Designing a nanobody against a Bacteroidota GNAT acetyltransferase

A histidine, able both to pack against rings and to form hydrogen bonds, sits on a helix of this GNAT family acetyltransferase from Bacteroidota. The binder is a nanobody, and each variant is compared with the template, the best design so far. All structures and binding outcomes here come from prediction, not experiment.

Target: MTIREALPNDFIELHAIRVAVKENILPDPGMITAADYELYMTQKGKGWVYETEEGILGFSIVDLEDKSVWALFVKPGHEGKSIGKTLHKVMLAWYFDQTKDTIWLSTAPKSRAEQFYRMQGWKEVGVERNGDLKFELSEEDWKK

Starting nanobody: EVQLVESGGGLVQAGGSLRLSCVASGITSLSDFMAWYRQPPGNERDWVATITRRSTFYADSVKGRFTVSRDNAKNTLYLQMNSLEPEDTATYYCWDFYKNIWGQGTLVTVSS

Numbering runs sequentially along each chain, without an antibody scheme. Substitutions are always in the nanobody.

1. What happens to binding if we go with F57H/F97I, in CDR2 and CDR3? The starting design has no reliable pose, so neither phenylalanine has known partners. Predicted binding gets weaker. The variant also fails to settle, and the two substitutions cannot be judged separately.

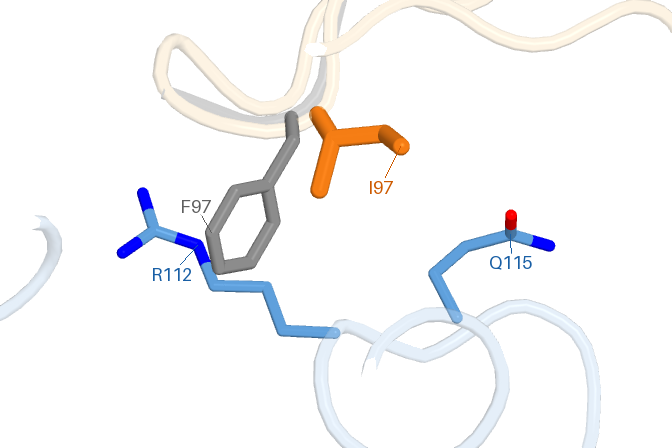
F97I near target R112 and Q115, with the old binder laid onto the new pose; close-ups show old side chains gray, new ones orange and target residues blue. These views use one predicted model apiece and draw its polar contacts as dashes; the text goes by what most predictions agree on, which may be fewer bonds.

2. Would you keep or drop F33Y, which adds a hydroxyl to a CDR1 ring with no established contacts? Drop it; modelled binding suffers. The pose stays uncertain, so contacts offer no explanation.

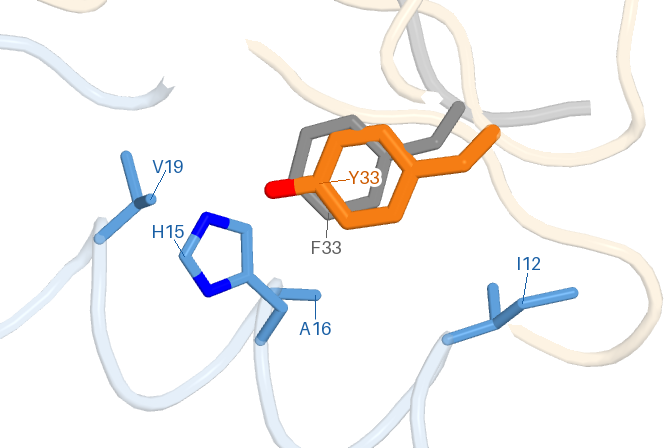
F33Y with target I12, H15, A16 and V19.

3. Should F97M, at a CDR3 position whose partners are still unknown, go into the affinity-maturation round? No; it seems to undermine predicted binding. A flexible chain replaces the flat ring, but no trustworthy pose shows why that hurts.

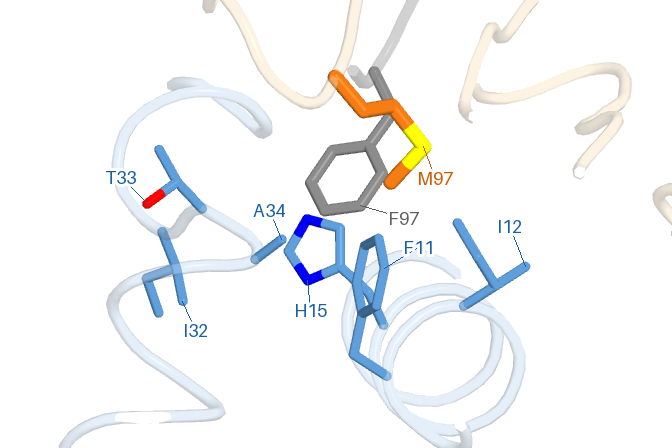
F97M with target F11, I12, H15 and T33.

4. What happens with T52M, at a CDR2 threonine not yet placed against the target? Computed binding weakens. Methionine is longer and lacks the hydroxyl, and the unresolved pose cannot tell us which matters.

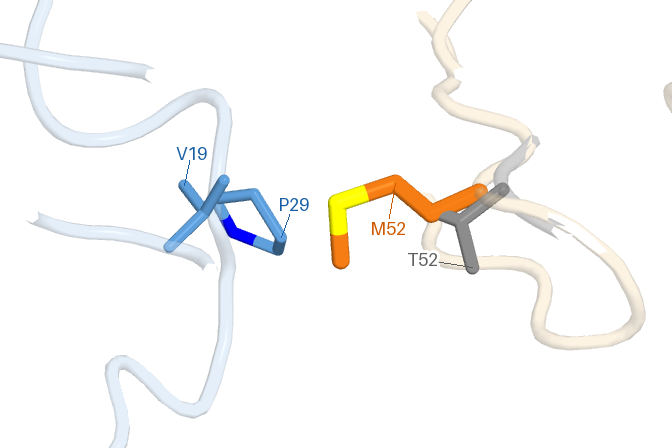
T52M near target V19 and P29, with the old binder laid onto the new pose.

5. Would you keep T50Y, which replaces another CDR2 threonine without known partners? Drop it; binding is predicted to suffer. The much larger side chain brings no dependable pose, leaving the cause open.

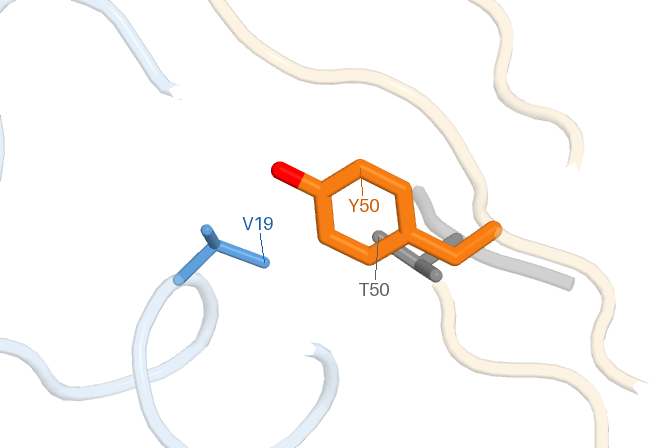
T50Y with target V19.

6. Should R54K, at a CDR2 arginine with no assigned contacts, go forward to maturation? Yes; it seems to boost predicted binding, and the variant becomes the template. A credible pose emerges, with K54 just brushing target E13. Lysine may fit better beside that acid, though both residues are positive and so faint a contact hardly explains the gain.

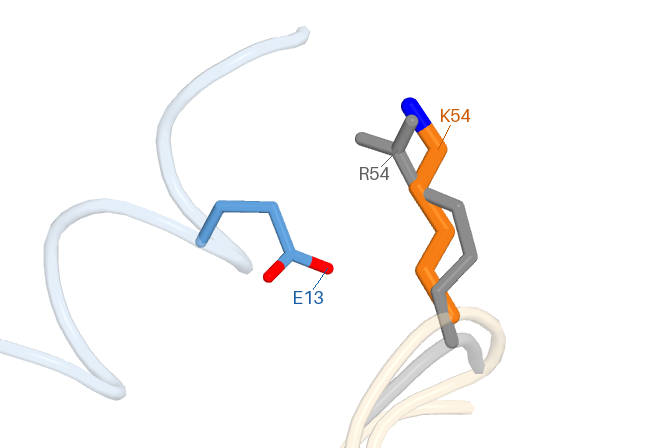
R54K with target E13.

7. What happens if we go with S29K/K54R? Nanobody S29, in CDR1, has no lasting contact, while K54 grazes target E13. Predicted binding gets much weaker, and the pose becomes uncertain again. Restoring arginine probably contributes, given the previous variant, but the share of S29K is unknown.

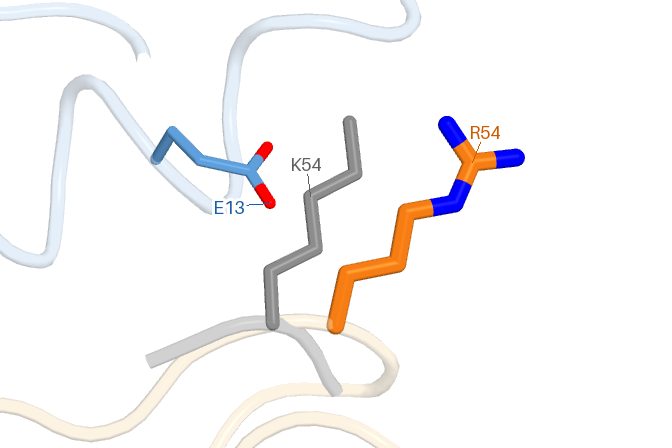
K54R with target E13.

8. Would you keep or drop F33W? The template's F33 rests on target I12, H15 and A16. Drop it; modelled binding suffers badly, and no reliable pose remains. Since tyrosine also did worse, the space against this helix may fit nothing larger than phenylalanine.

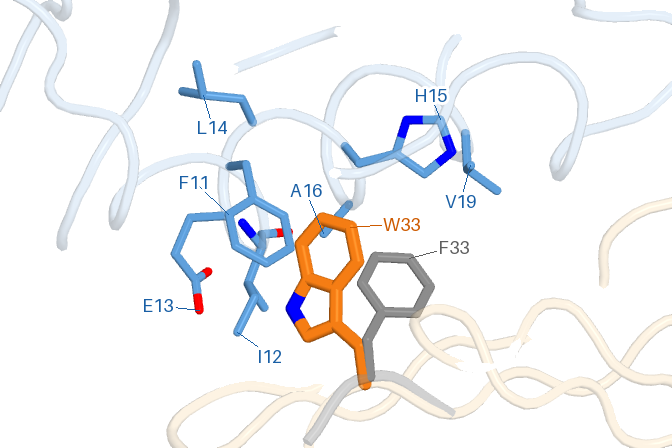
F33W with target I12, H15, A16 and their neighbours, the variant laid onto the earlier design's pose.

9. Should F57I go into the maturation round? Nanobody F57 lies against target A16 and K75. No; it seems to undermine computed binding, and the placement turns doubtful. A branched side chain may cover this surface less well than a flat ring.

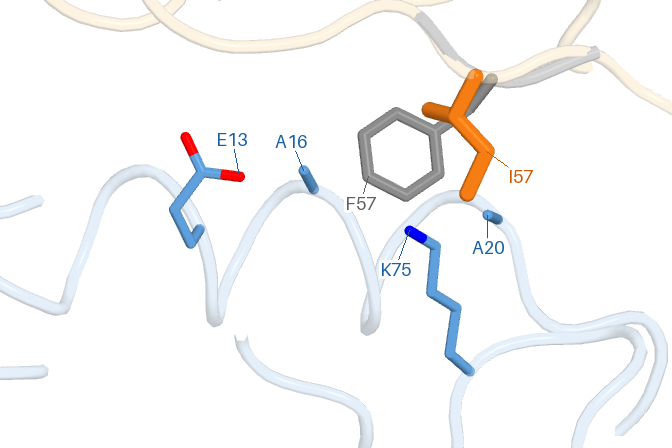
F57I with target E13, A16, A20 and K75.

10. What happens with F97D, where the phenylalanine contacts target F11, H15 and T33? Predicted binding falls sharply, and the pose is lost. Aspartate likely gives up the ring's packing and puts a charge among poorly suited neighbours. The earlier methionine result suggests that being nonpolar is not enough either.

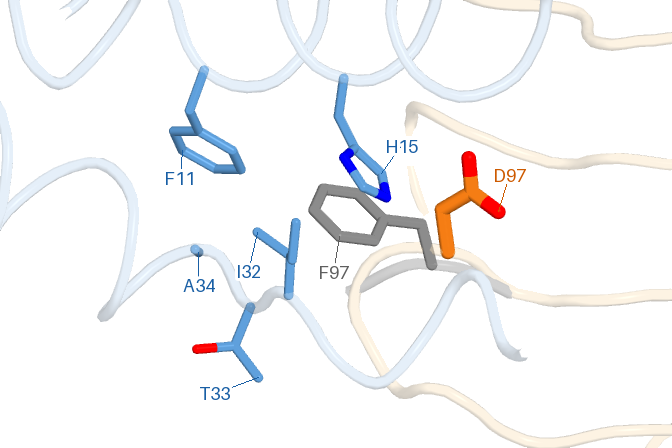
F97D with target F11, H15 and T33, the variant laid onto the earlier design's pose.

11. Would you keep F57Y, another substitution for the ring on target A16 and K75? Keep it; predicted binding improves, and this becomes the template. Y57 retains both contacts and adds a hydrogen bond to target E13. Tyrosine probably suits the spot by preserving the flat ring while offering the acid a hydroxyl.

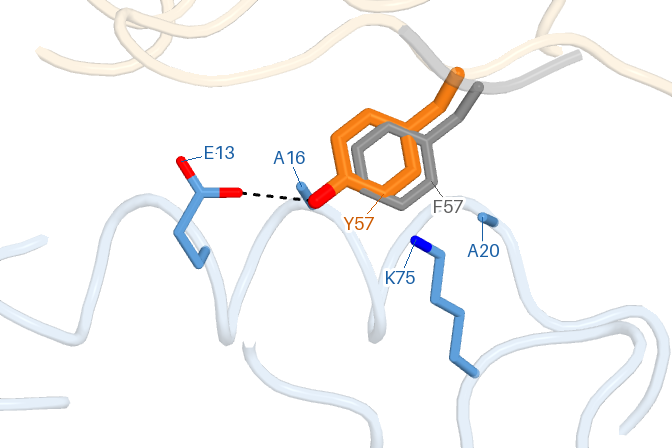
F57Y with target E13, A16, A20 and K75.

12. Should F33D/K54S go forward? Nanobody F33 covers target I12, H15 and A16, and K54 now leans on target E13. No; the pair seems to undermine modelled binding severely, leaving no convincing pose. Losing nonpolar packing or losing the positive charge beside E13 could each be responsible.

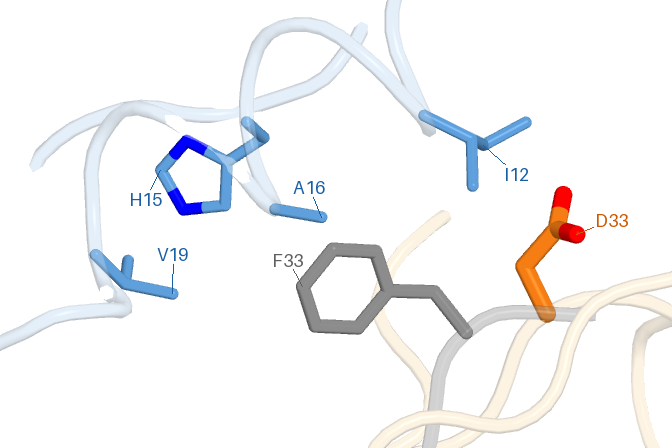
F33D with target I12, H15, A16 and V19.

13. What happens if we go with N100H, at a CDR3 asparagine that touches target G30? Computed binding gets far weaker, and the nanobody loses its defined position. Contact with glycine means a close approach to the backbone, which may leave too little room for a ring.

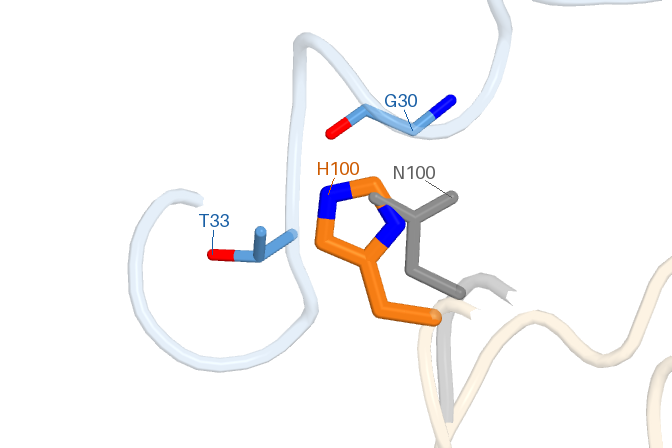
N100H with target G30 and T33.

14. Would you keep or drop Y98R, where the CDR3 tyrosine meets target F11? Keep it as the new template; binding is predicted to improve. R98 still touches F11, and nanobody D32 and F97 both gain contact with target I12. The benefit may come from the neighbouring residues settling closer, rather than from the charge.

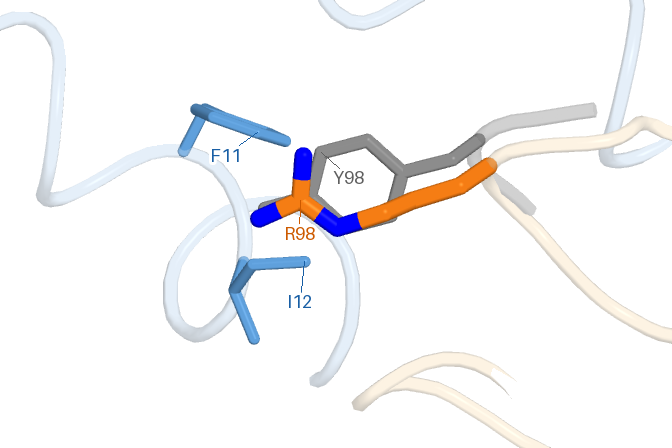
Y98R with target F11 and I12.

15. Should T52N go into the maturation round? Nanobody T52 sits against target I12 and E13 and hydrogen-bonds to E13. No; predicted binding drops steeply, with no reliable pose. Asparagine is polar too, yet it fails as methionine did, suggesting that threonine's compact pairing of methyl and hydroxyl is what fits.

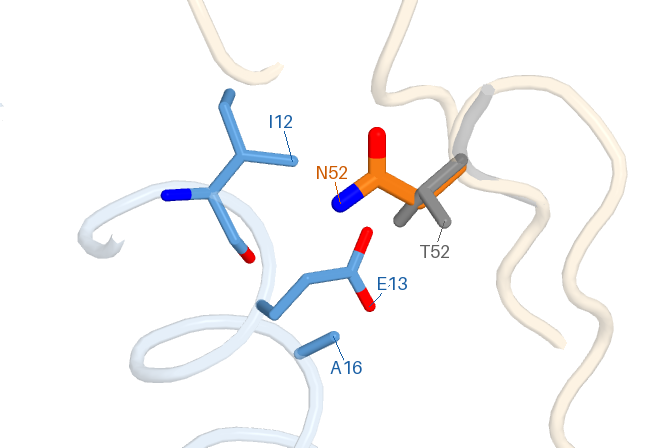
T52N with target I12, E13 and A16, the variant laid onto the earlier design's pose.

16. What happens with F97W/R98L? Nanobody F97 contacts target F11, I12, H15 and T33, and R98 contacts F11. Predicted binding improves, and both substitutions enter the template. W97 keeps those partners, reaches target A34 and Y37, and hydrogen-bonds to H15 and the backbone of I32. L98 touches I12 instead of F11. Elsewhere, nanobody F33 gains target V19, Y57 gains A20 and S55 hydrogen-bonds to E13, while nanobody D32 leaves I12. The larger ring plausibly fills the site better, but the gain belongs to the pair.

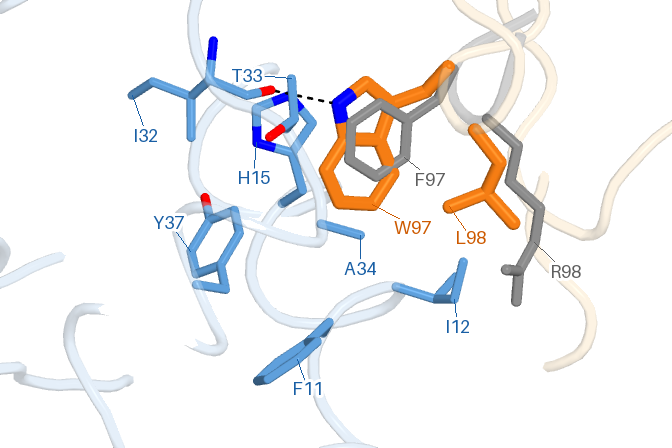
F97W/R98L with target F11, I12, H15, I32, T33, A34 and Y37.

17. Would you keep or drop W97L? The tryptophan spans target F11, I12, H15, T33, A34 and Y37, with hydrogen bonds to H15 and the I32 backbone. Drop it; modelled binding suffers greatly. L97 retains only F11 and H15. Nanobody F33 also loses target H15 and V19, and S55 loses its bond to E13, although nanobody D60 gains contact with target K22. With L98 unchanged, this isolates position 97 and suggests that tryptophan helps seat the other loops too.

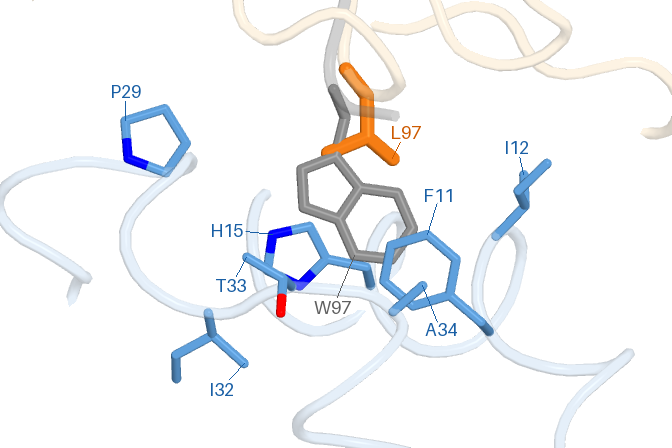
W97L with target F11, I12, H15, T33 and A34.

The best design overall is variant 16, which differs from the start by R54K/F57Y/F97W/Y98L. It has a confidently modelled interface and far better predicted binding than the starting nanobody.

Final nanobody: EVQLVESGGGLVQAGGSLRLSCVASGITSLSDFMAWYRQPPGNERDWVATITRKSTYYADSVKGRFTVSRDNAKNTLYLQMNSLEPEDTATYYCWDWLKNIWGQGTLVTVSS

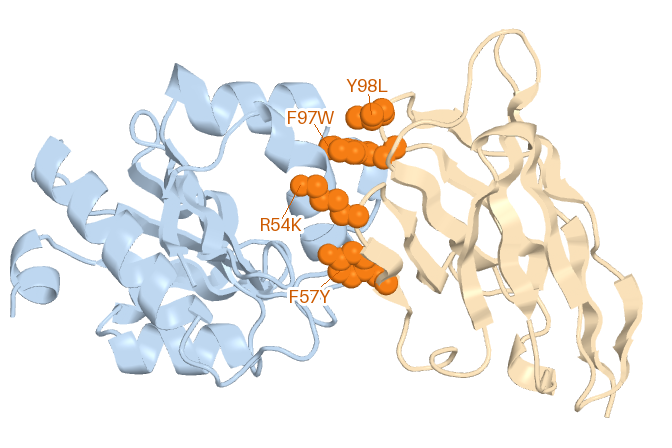
The final complex, with the target pale blue, the nanobody pale orange and side chains that differ from the start as orange spheres.

So what does this target want from a binder? The predictions favor a large aromatic side chain that can also hydrogen-bond at nanobody position 97, where tryptophan engages target H15 and its surroundings. Beside it, L98 covers target I12. Phenylalanine is preferred at nanobody position 33, against target I12, H15, A16 and V19.

Around target E13, they favor threonine at position 52 and lysine at 54, with nanobody T52 and S55 supplying hydrogen bonds. Tyrosine is preferred at 57, lying on target A16, I17, A20 and K75, although its earlier bond to E13 is absent from the final model.

Untested positions complete the modelled interface. Nanobody Y37, W95 and W102 gather on target P29, nanobody W47 covers target V19 and A20, and nanobody D60 forms a salt bridge with target K22.

The predictions argue against smaller or charged replacements for the ring at 97, larger rings at 33, methionine or asparagine at 52, arginine at 54, isoleucine at 57, tyrosine at 50 and histidine at 100.